The starting design, a helical minibinder of 94 residues, sat against an HPF/RaiA family ribosome-associated protein from Polaromonas.

Target sequence: MQVIFESRDTEGRQFQALAEQRVRFVLRRLSWLVPQANIRLSDVNGPRGGIDKRCQVEFTTQGSGRIISTATAANWRAALEGALARAARRIVRSVQRSQVRERMQPRQALFATDL

Starting design: NFQQLKRLYYALHFLVIDLAIHEGMSKKRIMRLAKKAGLDLKDVERDYNELVNFYGEPEHHEEEDGEEETEAVKEFKEQAEMLNEMREEMKAMQ

Structure prediction before any mutation:
Amino acid sequence: MQVIFESRDTEGRQFQALAEQRVRFVLRRLSWLVPQANIRLSDVNGPRGGIDKRCQVEFTTQGSGRIISTATAANWRAALEGALARAARRIVRSVQRSQVRERMQPRQALFATDL
Amino acid sequence: NFQQLKRLYYALHFLVIDLAIHEGMSKKRIMRLAKKAGLDLKDVERDYNELVNFYGEPEHHEEEDGEEETEAVKEFKEQAEMLNEMREEMKAMQ
């Protein structure tokens, strides 16, 4: 699985190793289904304070499908974990939906229209 | 194809346990609900322990009493049922 990391903020860059490690760990059994992950960190509305760290996770799935999830939090770790959890939930739901479709009409791809 | 289904099953099993931990479910509750859904408790404990070893032990793991069914618990039950159906399909292929 290829992991691409970007950070708009200098502070976010120090989280590259953590972000890559967590994505590779959580999805290590799914690299055949999710060959690429893009992780983007940014500080949204930093001058306001509060919940201002944003993480976007984009999973490129087998075929042409994509799963994009975003979370914001008060710190980088929480934003990353929230975005990963949302993306993982969408993977599971996509499989659940595909199993229902397969029982009725088993010709549709797993991620064809689930965005 | 049995091998593809098996790969998908174990991959999703890991994600389902990860999501349950992220939602704050205790090990005890995860194991109880997984047993009720018919999952293999050895697999569940293995995945739970591996995730906790990676993240560190969750803080405030005390669940307030309750048999209250949160949205997270409902979601876990549905996901566990899916996993059990996959496992039964694998058994039928053997």

Binder helix 1 lay across a hydrophobic surface that included target V26, L30, I91, V92 and V95. Helix 3 covered target F25 and paired acidic side chains with the target loop residues R28 and R29, while helix 4 ran along target R89, V92, R93 and Q96. All structures and binding outcomes were predicted by computation, and none was measured. Each mutant was made from, and compared with, the best design so far, termed the parent sequence.

The first mutant carried A11R, at a helix 1 alanine that rested against target R29 and L30. Its predicted binding showed a large loss relative to the parent sequence. R11 kept both neighbors and hydrogen-bonded to the backbone of target R29, but binder Y10 lost its backbone hydrogen bond to that residue, and binder R7 left target W32. A long, positive side chain probably fitted poorly beside this arginine-bearing loop.

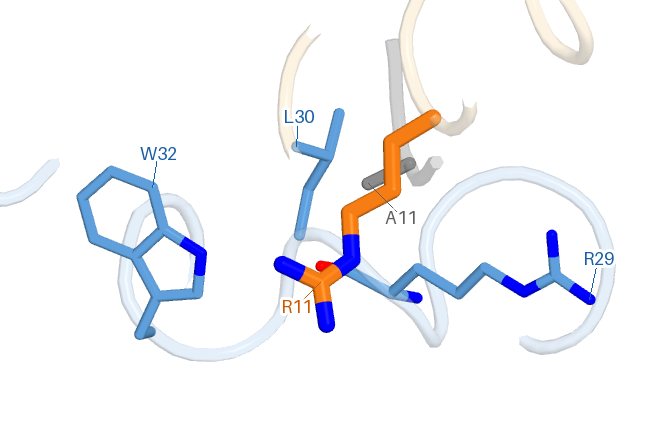
A11R with target R29, L30 and W32, showing the old side chain in gray, the new one in orange and target residues in blue. In every panel, a dashed line is a polar contact in that particular model; the text follows the consensus of the predictions, so the two can differ.

E23Q and E50R replaced two glutamates: E23 formed a salt bridge with target R89, and E50 bridged to target R28 and R29 while touching target F25. With both substitutions, modelled binding appeared greatly diminished. Q23 only grazed target R89, and R50 brought positive charge close to the loop arginines. Lost charge pairing and added repulsion were likely causes, although the share of each substitution was unresolved.

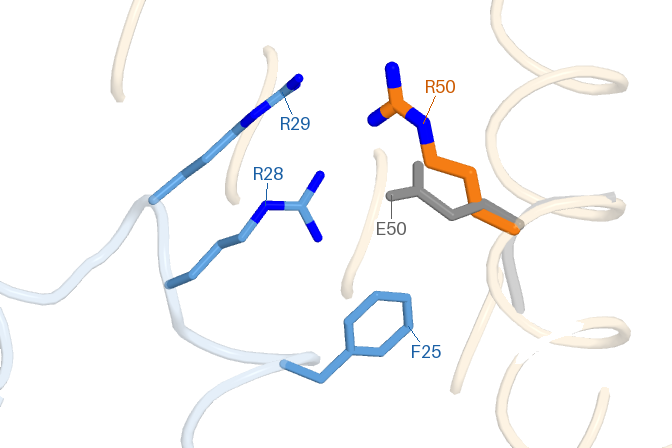
E50R with target F25, R28 and R29.

L19M changed a helix 1 leucine lying against target A85, A88 and R89, and came with E50M at the glutamate facing the target loop. Placed in the parent sequence, the pair shifted predicted binding unfavorably. M19 exchanged target A85 for V92, and M50 made only marginal contact with target F25, R28 and R29. Losing the salt bridges may have been costly even without added repulsion, but L19M could also have contributed.

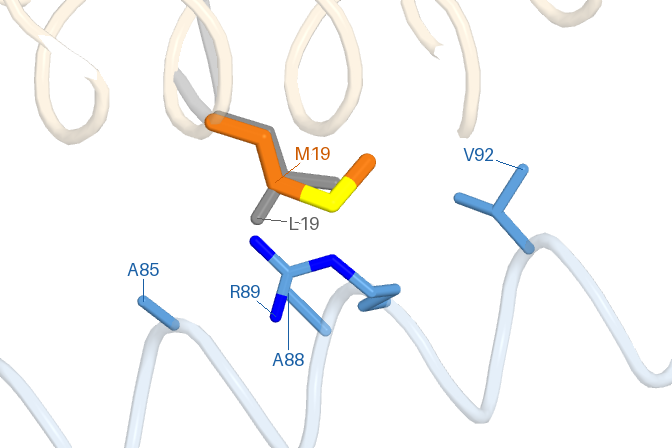
L19M with target A85, A88, R89 and V92.

K36R in helix 2 and E85N in helix 4 altered residues that had no stable contact with the target. In this mutant, computed recognition of the target was better, and it became the parent sequence. R36 still had no steady partner, N85 brushed target Q99, and binder M82 gained a backbone hydrogen bond to Q99, while binder L8 left target V95. Helix 4 may have settled differently, but the contacts did not clearly explain the gain or assign it to either substitution.

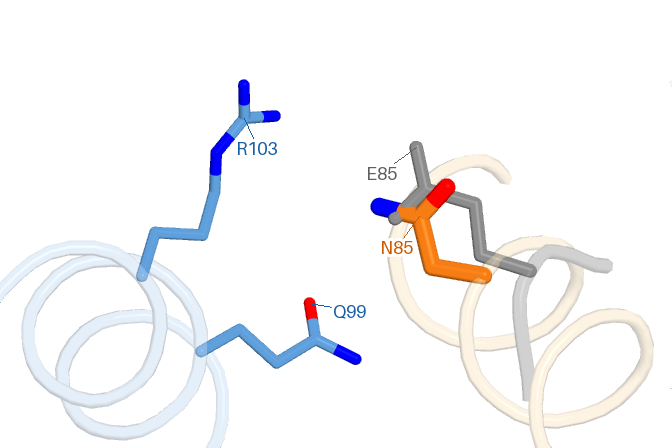
E85N with target Q99 and R103.

E78I replaced a helix 4 glutamate that made a backbone hydrogen bond to target Q96. After this substitution, predicted binding deteriorated. I78 scarcely reached Q96, and binder M82 lost its contacts with target V95 and Q99, including the recently gained hydrogen bond. The glutamate may have helped seat this stretch of helix against a basic part of the target.

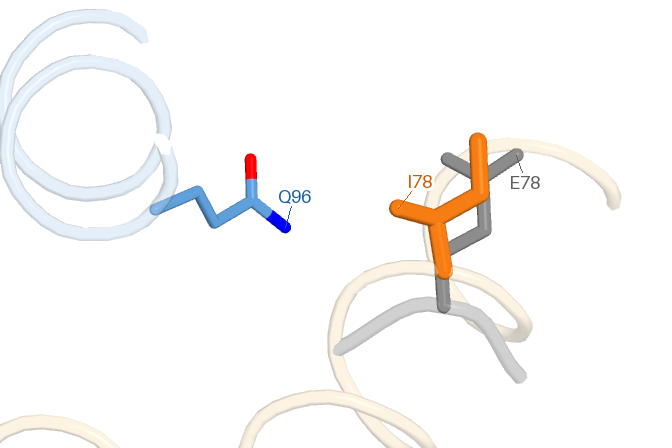
E78I with target Q96.

Y10M and A11L changed adjacent residues, the first hydrogen-bonded through its backbone to target R29 and the second nestled against target R29 and L30. The computed result was a loss of binding relative to the parent sequence. L11 retained the alanine's partners, but M10 lacked the hydrogen bond and binder L15 lost target L30. Together with A11R, this suggested limited room at position 11, although the effect of Y10M was not separated.

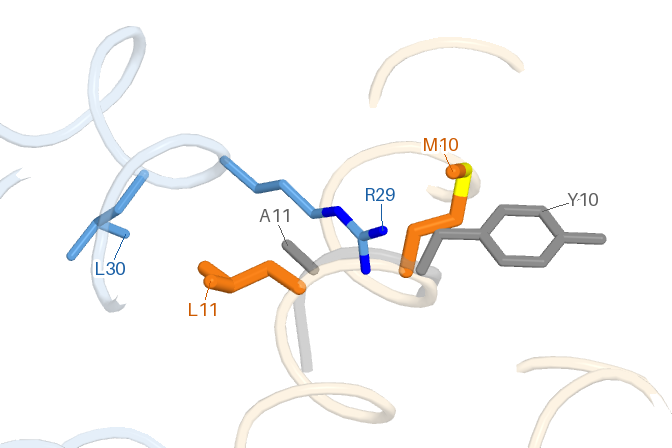
A11L and Y10M with target R29 and L30.

R7V and L19I were combined in helix 1, where R7 leaned on target W32 and L19 on target A85, A88 and R89. In their presence, modelled binding appeared diminished. V7 made only glancing contact with target R29 and W32, and I19 lost target A85, as M19 had. Reduced packing at either site could have been responsible, and both new residues were β-branched, a shape generally less suited to helices.

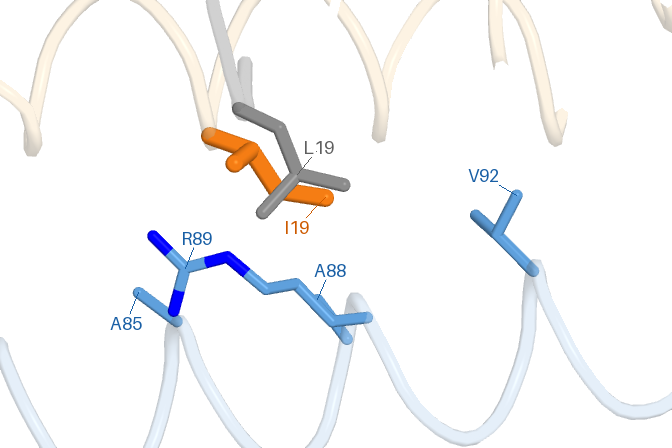
L19I with target A85, A88, R89 and V92.

R46K altered a helix 3 arginine that lay near the like charge of target R29. The substitution left predicted binding about where it was and was not kept. K46 had no persistent target contact, and binder L12 gained contact with target V92. The proximity of the two arginines had apparently cost little.

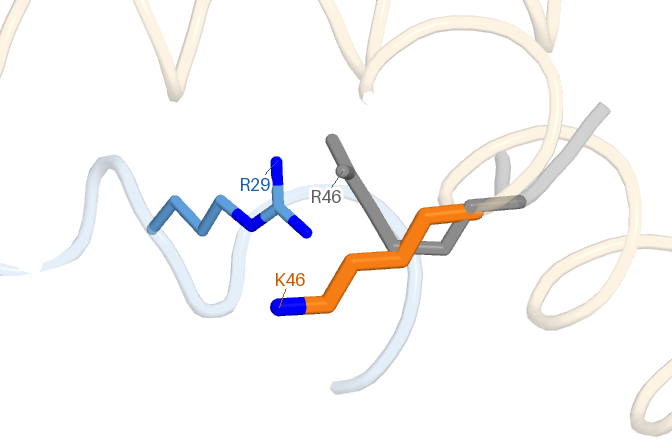
R46K with target R29.

Q79M replaced a helix 4 glutamine that rested on target V92. Predicted recognition of the target was better, and the substitution joined the parent sequence. M79 touched both target R89 and V92, binder L12 also met V92, and binder D18 formed a salt bridge with target R22. A flexible, nonpolar side chain probably suited the hydrophobic surface around the valine better than a polar amide did.

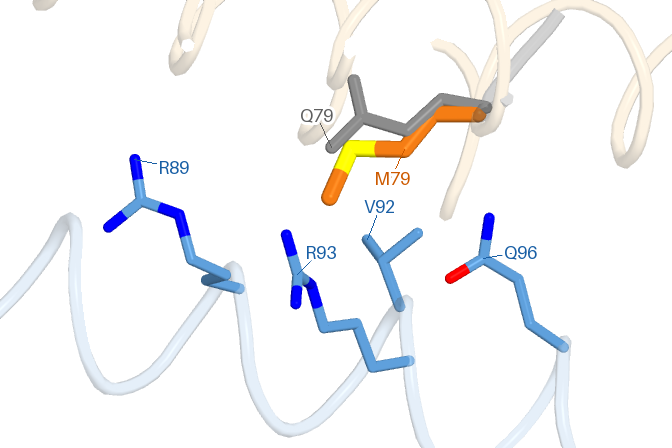
Q79M with target R89, V92, R93 and Q96.

R7L changed the arginine beside target W32, and M82R changed a methionine that lay against target V92, V95 and Q96 with a backbone hydrogen bond to target Q99. After both substitutions, computed binding deteriorated sharply. L7 had no stable contact, R82 retained only target Q96, and binder L15 lost target A88 and I91. Placing a charge over the target valines was a plausible cause, though the loss of the tryptophan contact may also have mattered.

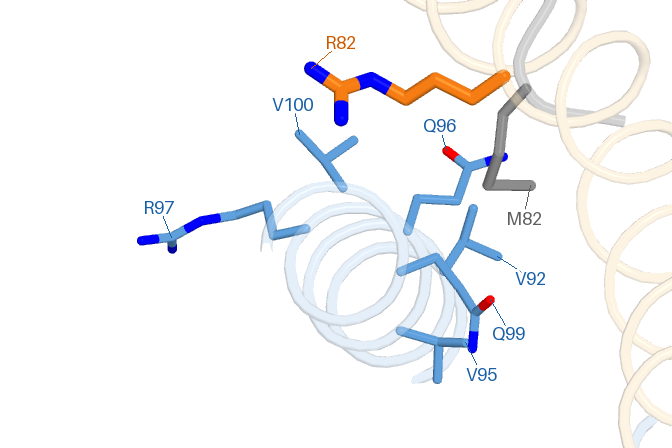
M82R with target V92, V95, Q96 and Q99.

L51G removed a helix 3 side chain that touched target F25, and E75V replaced a helix 4 glutamate salt-bridged to target R89 and R93. The predicted result was a large loss of binding. G51 hardly reached target F25, V75 touched target R89 without either salt bridge, and binder L15 lost target I91 and V92. Lost packing, lost charge pairing and the tendency of glycine to loosen helices could each have played a part.

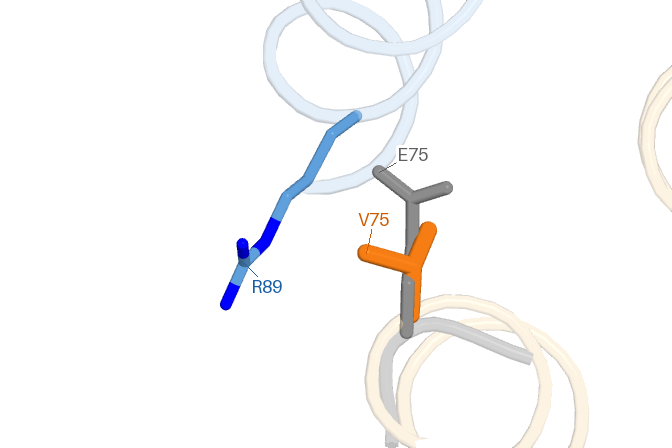
E75V with target R89, the parent binder superimposed on the mutant's pose.

E75P changed the same glutamate, the partner of target R89 and R93, on its own. In its presence, modelled binding appeared greatly diminished. P75 stayed against target R89, but both salt bridges were gone and helix 1 contacts rearranged. The results with valine and proline were consistent with a need for negative charge here, although proline may also have distorted the helix.

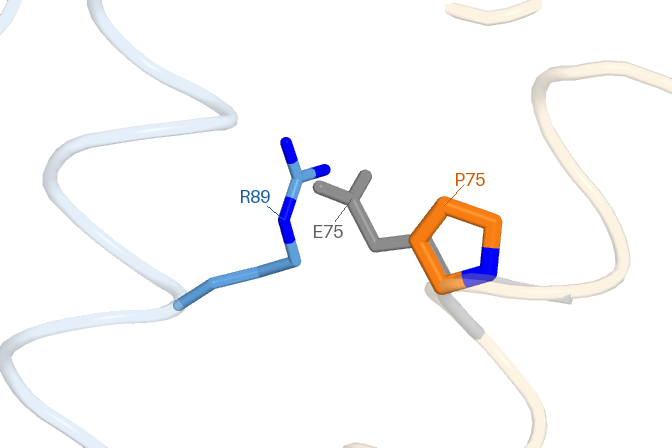
E75P with target R89, the parent binder superimposed on the mutant's pose.

E78Y placed an aromatic ring at the position whose backbone hydrogen-bonded to target Q96. It caused a large unfavorable shift in predicted binding. Y78 lay against Q96 without the hydrogen bond, and binder F14 lost target R29. As with isoleucine, the loss of the charge or the hydrogen bond may have been responsible, but the few contact changes did not explain the size of the effect.

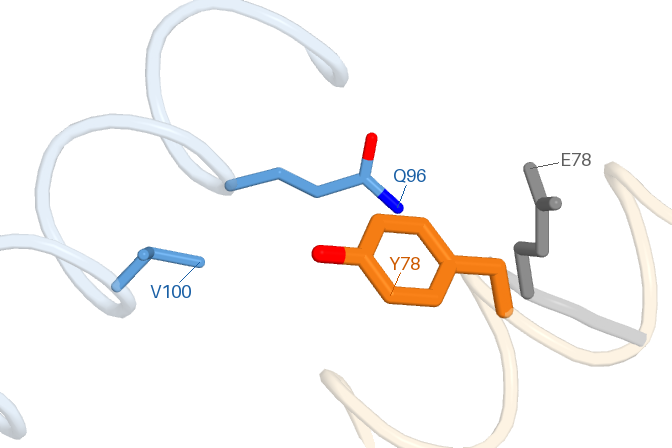
E78Y with target Q96 and V100.

D18K reversed the charge of a helix 1 aspartate that was salt-bridged to target R22. In this mutant, computed recognition was better, and the substitution was carried forward. K18 formed a salt bridge with target E81 and lay against target V26, while binder Y55 gained target F25 and binder L15 lost target L30. The longer lysine probably offered both a replacement ion pair and nonpolar packing along its stem.

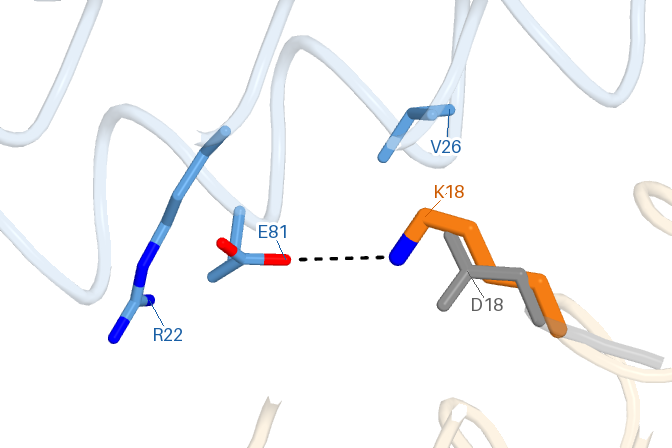
D18K with target R22, V26 and E81.

L12M replaced a helix 1 leucine in contact with target V92 and V95. Predicted binding remained comparable, and the parent sequence was retained. M12 kept both valines and also reached target L30 and I91. Leucine apparently filled the site well enough that the wider reach added no benefit.

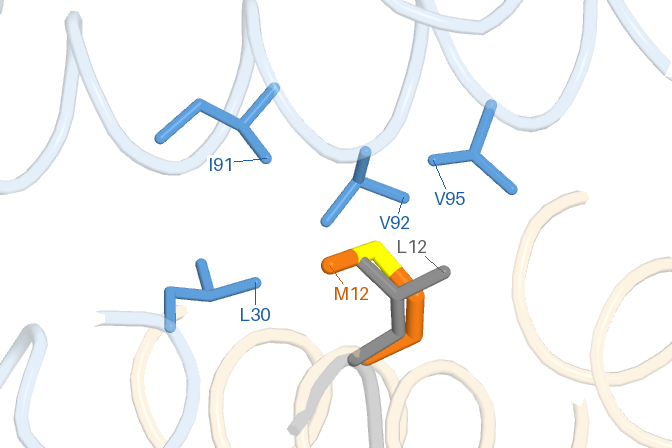
L12M with target L30, I91, V92 and V95.

F14E put an acid in place of a helix 1 ring that touched target F25, V26, R28 and R29. The computed result for binding was parity with the parent sequence, which stayed unchanged. E14 formed salt bridges with target R28 and R29, and binder Y55 lost a hydrogen bond to target E81. The new ion pairs may have roughly offset the lost aromatic packing.

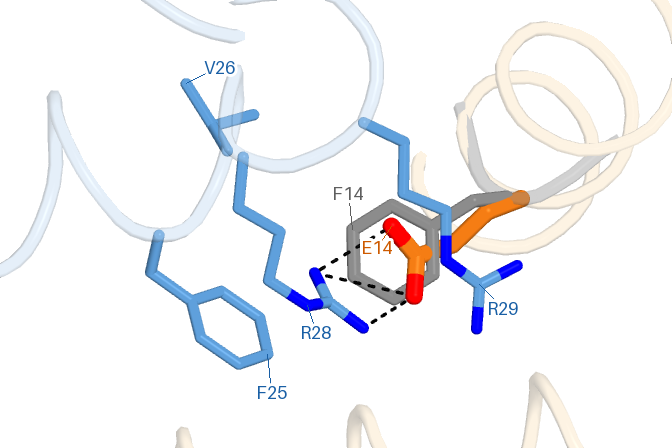
F14E with target F25, V26, R28 and R29.

L12F enlarged the leucine facing target V92 and V95, and F54T shortened a helix 3 residue that covered target Q21, R22 and F25. With the pair, modelled binding appeared diminished. F12 touched target L30, I91 and V95 but lost V92, and T54 kept only target F25. Reduced coverage by helix 3 was a plausible cause, but a poor fit of F12 could not be excluded.

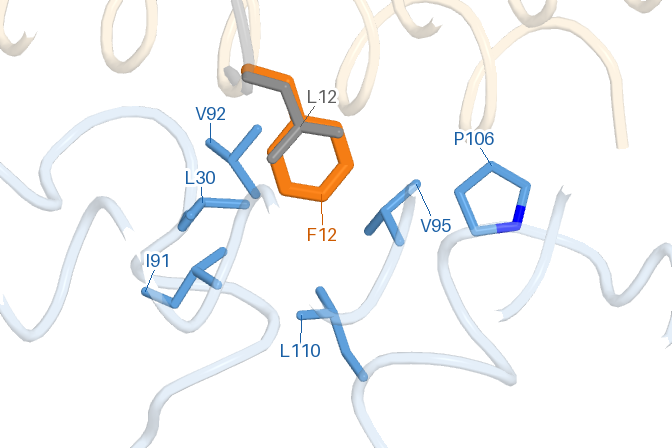
L12F with target L30, I91, V92 and V95.

E89L replaced a helix 4 glutamate lying near the similarly charged target E102. It left predicted binding essentially where it was and was not adopted. Binder L89 made no lasting target contact, suggesting that any repulsion at this edge of the interface had been minor.

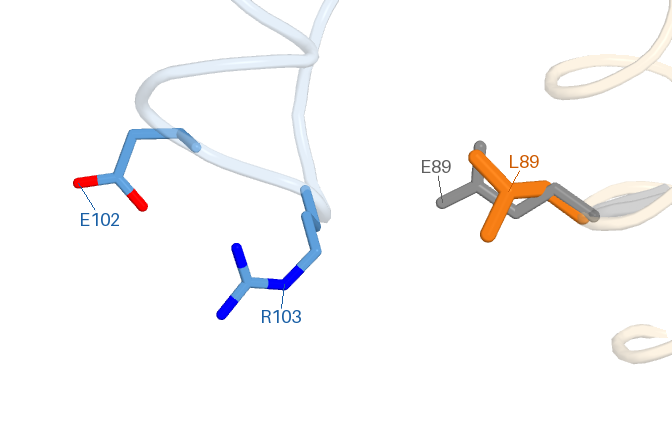
E89L with target E102 and R103.

The best design overall carried D18K, K36R, Q79M and E85N. It was predicted to bind far better than the starting design, and its interface was modelled with confidence.

Final design: NFQQLKRLYYALHFLVIKLAIHEGMSKKRIMRLAKRAGLDLKDVERDYNELVNFYGEPEHHEEEDGEEETEAVKEFKEMAEMLNNMREEMKAMQ

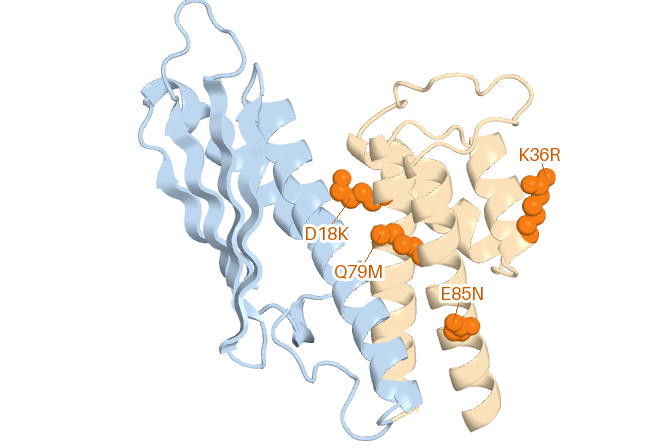
The final complex, with the target in pale blue, the binder in pale orange and the side chains that differ from the starting design as orange spheres.

Taken together, the predictions favored a nonpolar center bordered by locally matched charges. Binder L12, L15, V16, L19, M79 and M82 covered the target helix around A88, V92 and V95, with methionine preferred to glutamine at position 79 and about equal to leucine at position 12. Binder L51, F54 and Y55 supplied bulky side chains around target F25. Acidic residues at binder positions 23, 47, 50, 75 and 78 met target R28, R29, R89 and R93, although only positions 75 and 78 were tested singly. Position 14 accepted phenylalanine or glutamate, and position 18 favored a lysine able to reach target E81, despite the largely basic surroundings.

The predictions disfavored removing the glutamates at binder positions 75 and 78 or enlarging A11. On the less direct evidence of double mutants, they also argued against losing the acids at positions 23 and 50, placing arginine at position 50 or 82, replacing R7 or L19, and shrinking L51 or F54.